Replacements in a minibinder against a Ferrimicrobium HEAT repeat protein

Our target was a HEAT repeat protein from Ferrimicrobium.

Target sequence: MPRLQSPCLLLLVRGVFNELSILLSGSREELRALLKEMPSELLAQGHRAYQSRFGPDGDMLELALADPDLRVGIAAVAAIPSERRNSELAERCMSDSSWLVVEFGAYVAGELEDRALVPRLIELAEGHDEPLVRESALASLGAIGDPRAVPLVLSALSSKNVYLRRRALVISVAFESEEIDAAVEALRDDRDAQIRQLFVDLERDPYQ

Starting minibinder: MKMAKRLKLAALVYFGKATSAKIFKEDDDYIIEVRNKKGKVAYLVFRKSKKSNRFKIIESSGSPSELL

Modelled complex:
Amino acid sequence: MPRLQSPCLLLLVRGVFNELSILLSGSREELRALLKEMPSELLAQGHRAYQSRFGPDGDMLELALADPDLRVGIAAVAAIPSERRNSELAERCMSDSSWLVVEFGAYVAGELEDRALVPRLIELAEGHDEPLVRESALASLGAIGDPRAVPLVLSALSSKNVYLRRRALVISVAFESEEIDAAVEALRDDRDAQIRQLFVDLERDPYQ
Amino acid sequence: MKMAKRLKLAALVYFGKATSAKIFKEDDDYIIEVRNKKGKVAYLVFRKSKKSNRFKIIESSGSPSELL
Repeated sequence: MPRLQSPCLLLLVRGVFNELSILLSGSREELRALLKEMPSELLAQGHRAYQSRFGPDGDMLELALADPDLRVGIAAVAAIPSERRNSELAERCMSDSSWLVVEFGAYVAGELEDRALVPRLIELAEGHDEPLVRESALASLGAIGDPRAVPLVLSALSSKNVYLRRRALVISVAFESEEIDAAVEALRDDRDAQIRQLFVDLERDPYQ
Repeated sequence: MKMAKRLKLAALVYFGKATSAKIFKEDDDYIIEVRNKKGKVAYLVFRKSKKSNRFKIIESSGSPSELL
């Protein structure tokens, strides 16, 4: 099945022939410079073109993460293939100033199931200002299942943030804890009607 | 709360719009099939730890919000 024209042809149609030449045959430095000037709607395509020609380059990722335009760093991170998502990348992303990059780093730590990153994930889940980062860190702690996270899961099950309570419900099965079991049962009387409805739905058909 | 109910509860939350859940067991794997009001089906597979009552999601029929 032939696809509609490549990003290179789209650039040509828009009258950006010099950019097309750089994407197709420019040096690494020329392509890096182009990515810094590229319109945001084309950034993911530009990073894919770079990676297809030069491979996932740690040097280029370092430069993209350091770029003052957060869209460059986010696009570069989103283009990283799963094979290159390692503990060093996760740790660096979790230390970034952008919460979007921190959230991605926390997500990668969970994909890796890296128990060495559990203390960093607990710190993020407990202390990060952005609720979406806290939620992602909690999800990754559930993917890892390290019992050091049990006190945090208990706290999340009683959080005022309904999204955190729901996430904690899902990941709670990753931990063997009587306290977690009791905390989950207490959600039967939760403030949120949708959470209470889950328990009603659960009892409607208790057998297969 | 029994573990089968815990897994069903987790799956109902996971898919968001699901209103019922069935559980199937195969060795150390627990398959939770969920349905929405329109009868659309999704599933989530939990693998049990051999040494404890800890479970991990190892497969799903799609992303949490896309299938129901």

Every structure and binding outcome here was predicted by computation, with no experiment behind it.

We began with M1W+L9W. The binder's Met1 rested on the target's Glu185 and Phe199, while Leu9, in its first helix, sat against the target's Leu169, Leu198 and Phe199. (Throughout, residues numbered above 100 belong to the target and the rest to the binder.) It seemed that the pair left predicted affinity far lower, so the starting sequence remained our working design. The variant could not be placed on the target with confidence. Tryptophan may have been too large for the space around Leu9, though either replacement could have been responsible.

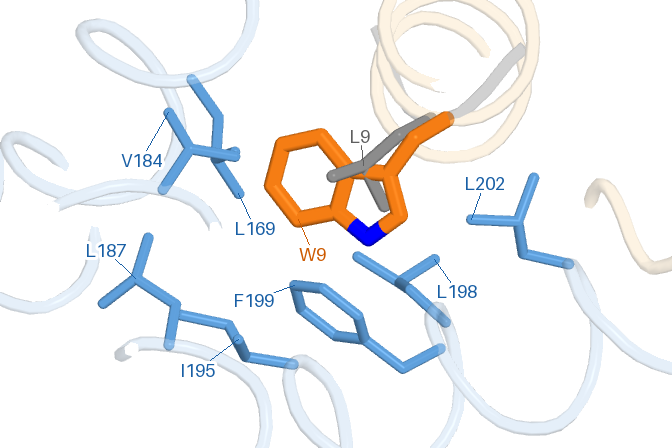
L9W, laid onto the earlier design's pose, with the old side chain in gray, the new one in orange, and target residues including Leu169, Leu198 and Phe199 in blue. In every panel, a dashed line is a polar contact in that particular model; the description keeps to bonds found in a majority of the models.

Next came K5D+S20A. Lys5, in the helix, touched Leu202 and formed a salt bridge with Glu203, while Ser20, in the first strand, had no lasting partner. This variant's predicted binding was stronger than that of the working design, and we carried both replacements forward. Asp5 kept Leu202 but gave up the salt bridge, and Ala20 now lay against Pro206. The gain may have come from that small nonpolar contact, or from a charge better suited to the target's nearby Arg188.

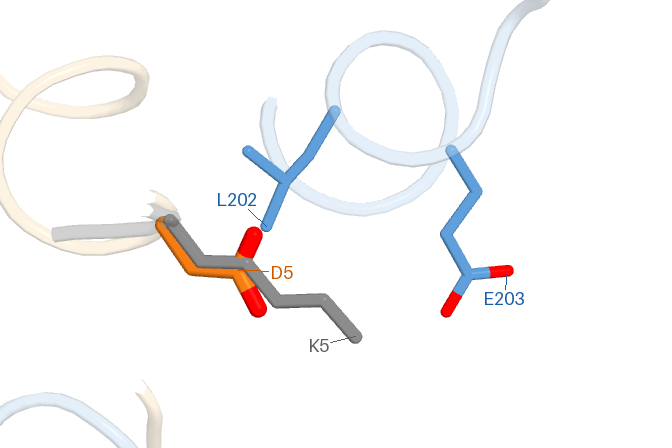
K5D beside the target's Leu202 and Glu203.

D5W then exchanged the aspartate on Leu202 for a large aromatic. Against the working design, modelled binding was weaker, and Asp5 stayed. Trp5 reached both Phe199 and Leu202, and the binder's Phe55 gained a backbone hydrogen bond with Ala174, but Met1 lost its hold on Phe199. Perhaps the ring merely displaced a neighbor, at the price of a useful negative charge.

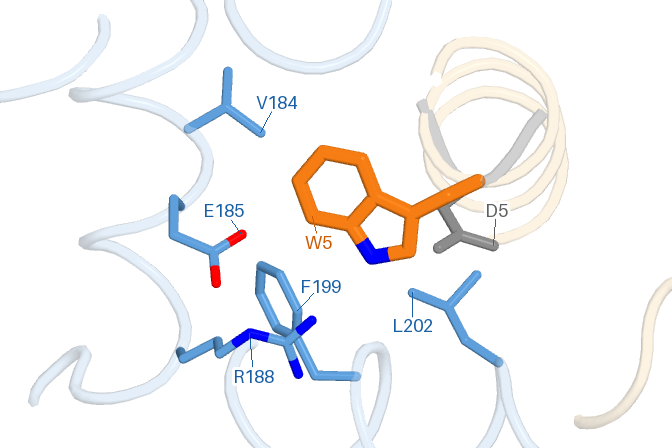
D5W with target residues including Arg188, Phe199 and Leu202.

With R54H+K56A we moved to a loop and the fourth strand. Arg54 lay along Ala174, Phe175 and Glu176, and Lys56 formed a salt bridge with Glu113. The prediction flagged a large loss of affinity, and neither replacement was kept. His54 touched only Gly145 and Ala174, and Ala56 had no steady partner. Removing two long, positive side chains from an acidic neighborhood was probably costly, although their shares could not be separated.

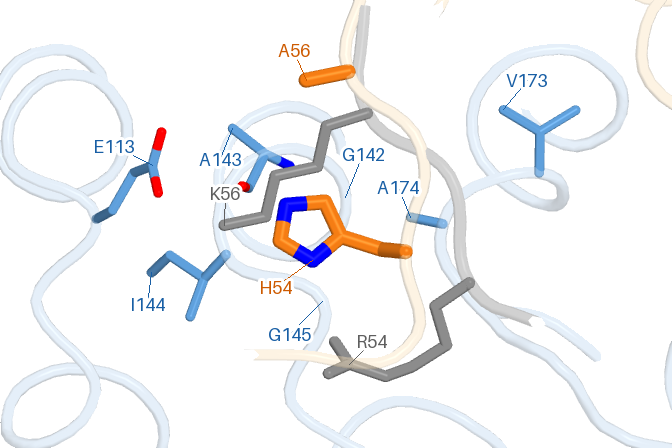
R54H+K56A with target residues including Glu113, Gly145 and Ala174.

The next step, S49F, changed a loop serine that made no regular contact with the target. The binder was predicted to bind about as before, so the working design stood. Phe49 found no partner either, which plausibly explained the result, although Arg54 picked up a hydrogen bond to the backbone of Ala174.

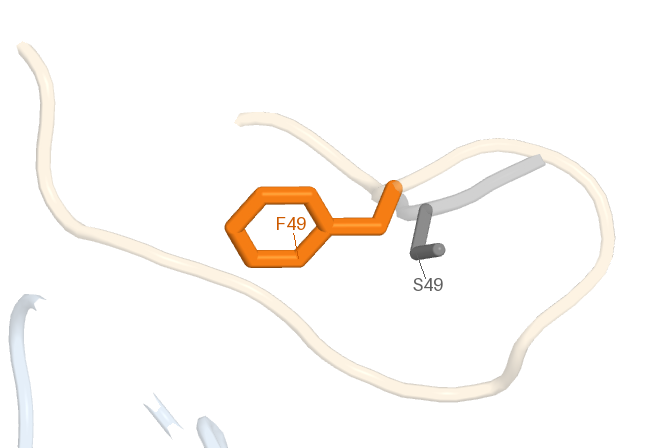
S49F, with no target residue near enough to be drawn.

In the second strand, R35I replaced an arginine that leaned on Tyr207. This appeared to leave computed affinity about where it was, and we retained Arg35. Ile35 touched Pro206 instead, and Ala20 gained a contact with Arg204. One contact with the target's tail had apparently been traded for others of similar worth.

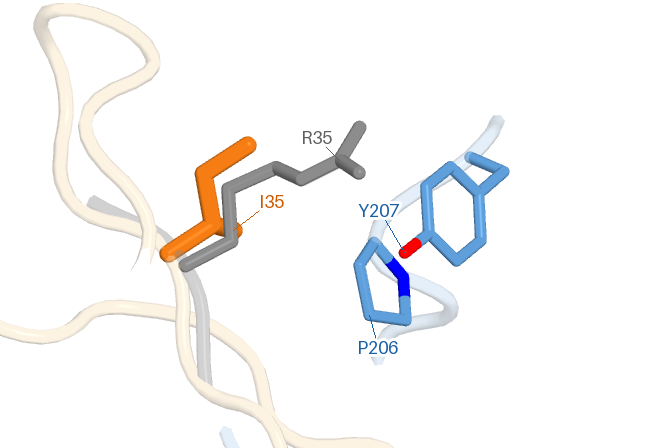
R35I beside the target's Pro206 and Tyr207.

A10E+K22L altered Ala10, which faced Val170 from the helix, and Lys22, which lay on Tyr207 from the first strand. Here the predicted binding was far weaker than the working design's, and both were dropped. No reliable bound arrangement emerged. Pushing a charged glutamate against a nonpolar surface was a likely cause, but the loss of Lys22 could also have mattered.

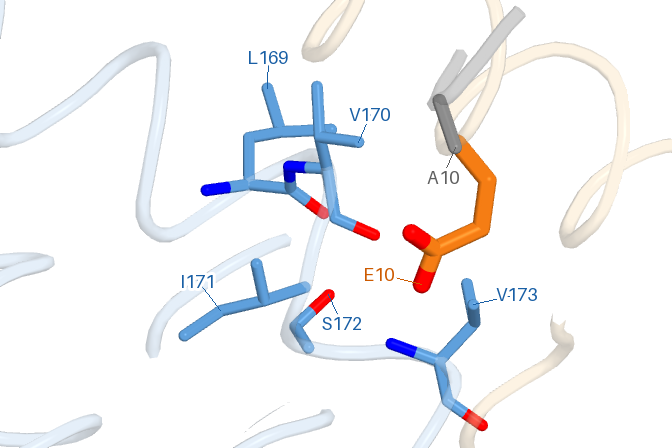
A10E, laid onto the earlier design's pose, with the target's Leu169 through Val173.

Then we tried L9V+R54Y. Leu9 had been nestled against Leu169, Leu198 and Phe199, and Arg54 against Ala174, Phe175 and Glu176. Set beside the working design, the variant came out weaker in predicted binding and was not adopted. Val9 touched Leu169 and Leu202 but no longer reached Leu198 or Phe199. Tyr54 kept the arginine's partners, adding Val173 and a backbone hydrogen bond with Ala174. That pointed toward valine being too short, without excluding a cost for the charge lost at position 54.

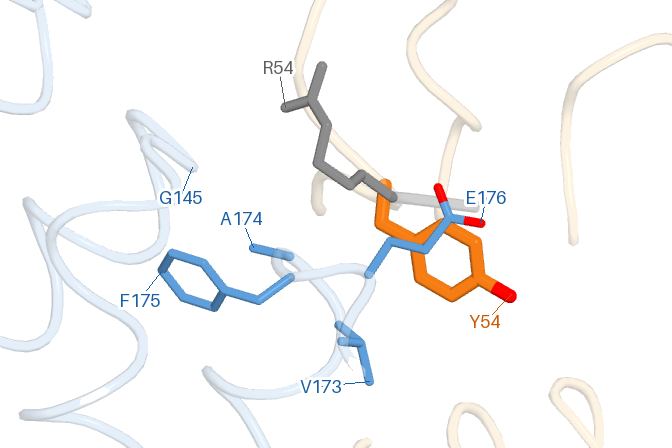
R54Y with the target's Gly145 and Val173 through Glu176.

L7I swapped a helix leucine, resting on Val173, for its isomer. This was flagged as a large drop in predicted affinity, so Leu7 remained. Ile7 still touched Val173, but its neighbors shifted. Arg6 lost its hydrogen bond to Ser172 and its contact with Val184, and Arg54 came off Phe175, while Met1, Met3 and Arg6 made new contacts elsewhere. Isoleucine branches right next to the backbone, and that shape may have changed how the helix sat.

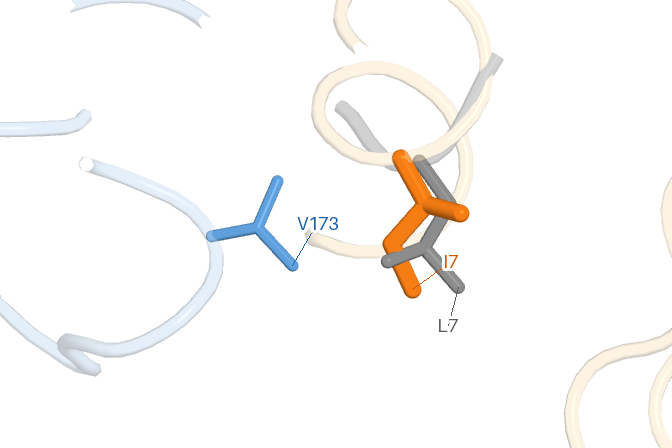
L7I beside the target's Val173.

A20Q put a longer, polar side chain where alanine had met Pro206. In the model, the binder bound about as readily as before, and we stayed with Ala20. Gln20 only grazed Arg204, which suggested that this position's contact with Pro206 was worth little.

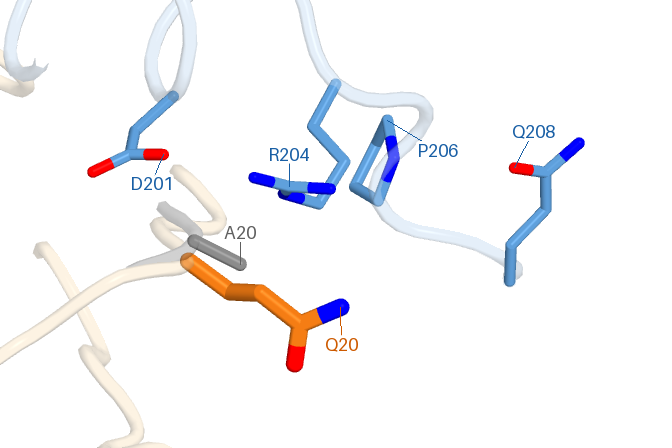
A20Q with the target's Asp201, Arg204, Pro206 and Gln208.

Back in the helix, V13A trimmed a valine that touched Arg166, Leu169, Val170 and Leu198. The replacement seemed to leave predicted affinity higher, and it joined the working design. Ala13 kept Leu169 and made a hydrogen bond from its backbone to Arg166. Elsewhere, Leu12 gained Leu202, Tyr14 gained Val170, and Phe55 formed a backbone hydrogen bond with Ala174. The smaller side chain probably let the helix settle closer, so that its neighbors more than repaid the lost contacts.

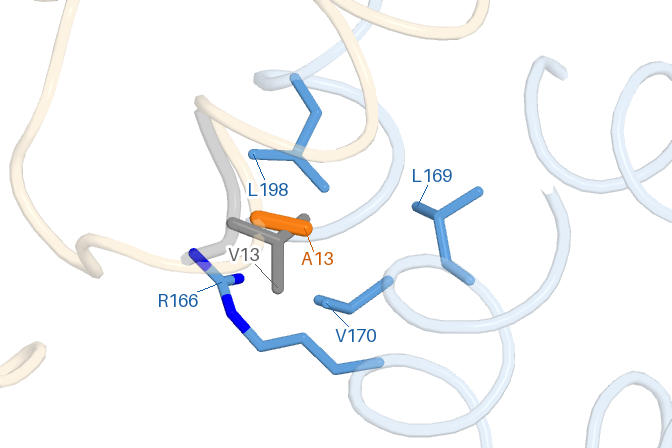
V13A with the target's Arg166, Leu169, Val170 and Leu198.

In L9F+A20M, the old leucine lay on Leu169, Leu198 and Phe199, and the old alanine by now touched Arg204 and Pro206. The binding computed for this variant was far weaker than that of the working design, and we set it aside. Phe9 kept the leucine's partners and added Val184, Met20 held only Pro206, and Thr19 gained Asp201. Those contacts alone did not explain so large a loss. Crowding at position 9 was plausible, since both aromatics tried there had fared badly, though neither was tried alone.

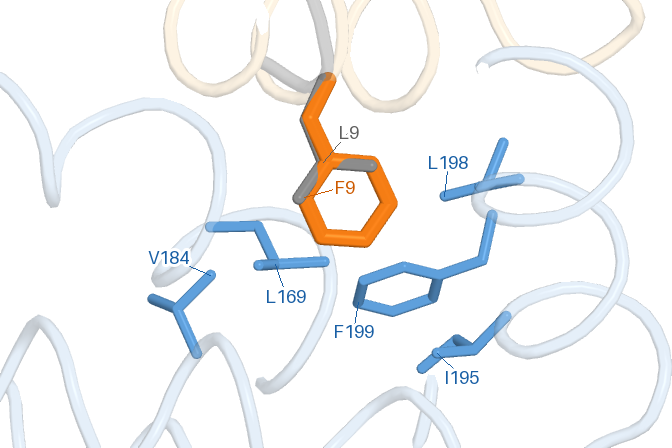
L9F with the target's Leu169, Val184, Ile195, Leu198 and Phe199.

The following step was T19I+S49F. Thr19, in the first strand, hydrogen-bonded through its backbone to Arg204, and Ser49 still had no steady partner. Compared with the working design, predicted binding was stronger, and both replacements went forward. Ile19 preserved the backbone bond, and this time Phe49 lay on Ile144, Gly145 and Ala174. Arg54 gained hydrogen bonds to the backbones of Gly145 and Ala174, Met1 gained Glu185, and Ala20 left Pro206. The ring seemed to extend the nonpolar interface. Yet S49F alone had made no real difference earlier, so it may have needed Ile19, or the fit that came with Ala13.

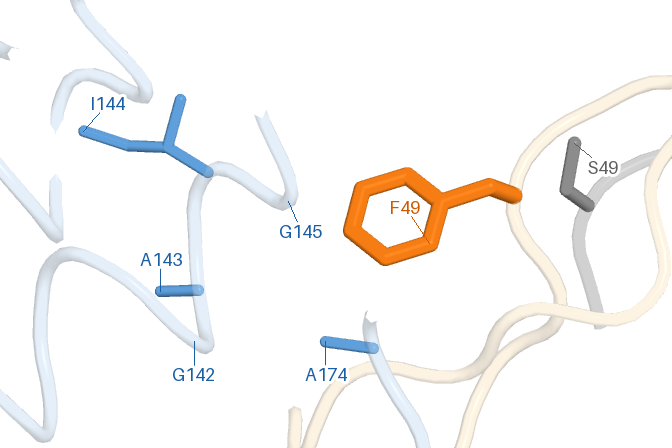
S49F with the target's Gly142 through Gly145 and Ala174.

A21T+F49L changed a first-strand alanine that brushed Pro206, along with that phenylalanine on Ile144, Gly145 and Ala174. The calculation flagged a loss of affinity, and we took neither. Thr21 still only brushed Pro206, whereas Leu49 had no lasting contact and Met1 lost Glu185. Leucine probably lacked the ring's reach and flat face, though a cost from Thr21 could not be ruled out.

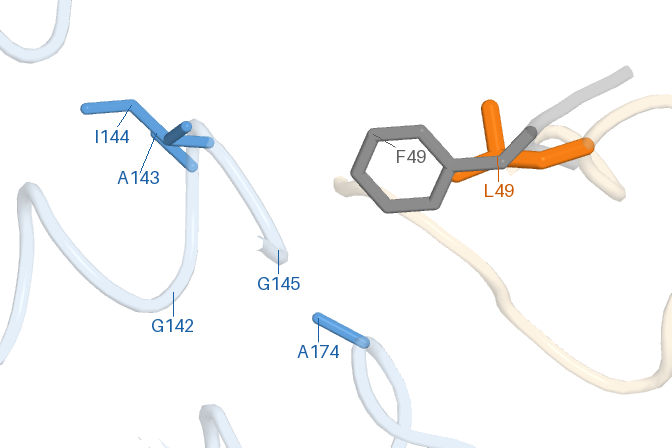
F49L with target residues including Ile144, Gly145 and Ala174.

R6M replaced a helix arginine that hydrogen-bonded to Ser172, formed a salt bridge with Asp181 and touched Val184. With methionine there, the binder was expected to bind much as before, and Arg6 stayed. Met6 only skimmed Val173 and Asp181, and Met1 lost Glu185 and Phe199. Meanwhile Phe49 gained Ala143, and Arg54 gained Val173 and exchanged its hydrogen bond to Gly145 for one to Phe175. Those adjustments may have compensated, or the arginine's polar bonds may have offered little over bonds to water.

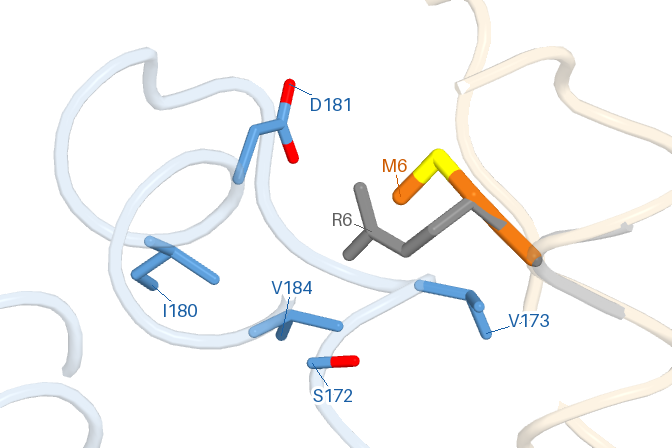
R6M with target residues including Ser172, Asp181 and Val184.

A10L enlarged the helix alanine that faced Val170. This appeared to leave modelled affinity far lower, and we kept Ala10. Leu10 touched Leu169, Val170 and Val173, but Leu7 lost Val173, Leu12 lost its backbone hydrogen bond to Arg166, and Met1 lost Glu185. The extra bulk likely propped the helix away from the target, the reverse of what shrinking position 13 seemed to do.

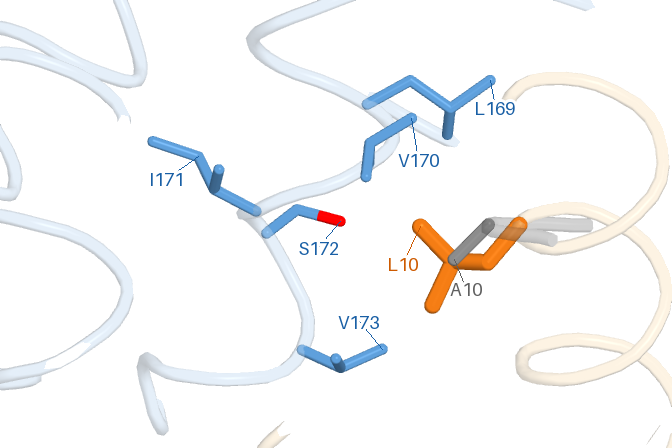
A10L with the target's Leu169 through Val173.

D5R+I57H changed Asp5, resting on Leu202, and Ile57, which made glancing contact with Val170 from the fourth strand. This variant's predicted binding was weaker than the working design's, and it was not retained. Arg5 kept Leu202 and restored the salt bridge with Glu203, but it sat close to the target's positive Arg188. His57 had no steady partner, Met1 lost Glu185 and Phe199, and Leu12 lost its bond to Arg166. Charge repulsion would fit the earlier result with lysine at position 5, although both comparisons included a second replacement.

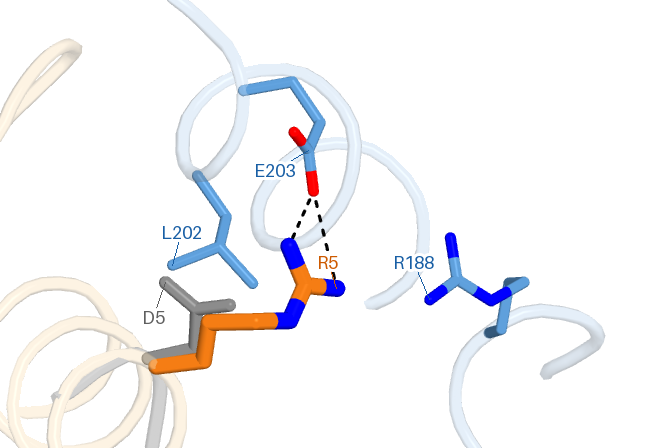
D5R with the target's Arg188, Leu202 and Glu203.

The best design overall therefore carried K5D+V13A+T19I+S20A+S49F. It was predicted to bind far better than the start, with a confidently modelled interface.

Final sequence: MKMADRLKLAALAYFGKAIAAKIFKEDDDYIIEVRNKKGKVAYLVFRKFKKSNRFKIIESSGSPSELL

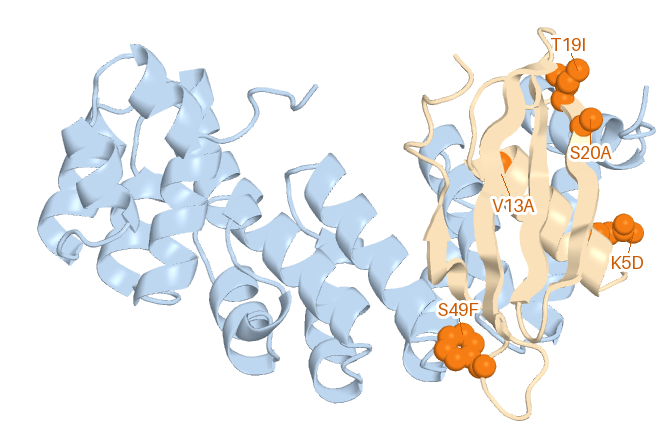
The final complex, with the target in pale blue, the binder in pale orange, and side chains that differ from the start as orange spheres.

So what did this target want from a binder? The predictions favored a closely seated helix on the nonpolar surface formed by Leu169, Val170, Val173, Leu198, Phe199 and Leu202. That meant leucine at binder positions 7 and 9, and alanine at 10 and 13. They disfavored isoleucine at 7, added bulk at 10, and every variant with a larger or smaller residue at 9. At position 5, designs with aspartate fared better than those with tryptophan or a positive charge, even when that charge made a salt bridge.

Beside the helix, the predictions favored Phe55 pairing its backbone with Val173 and Ala174, an aromatic ring at 49 once it could reach Ile144 and Gly145, and keeping the long, positive pair Arg54 and Lys56 near Glu176 and Glu113. Positions 6, 20 and 35 tolerated the single replacements tried. Above all, the predictions argued against enlarging a side chain to win contacts when that cost its neighbors their own.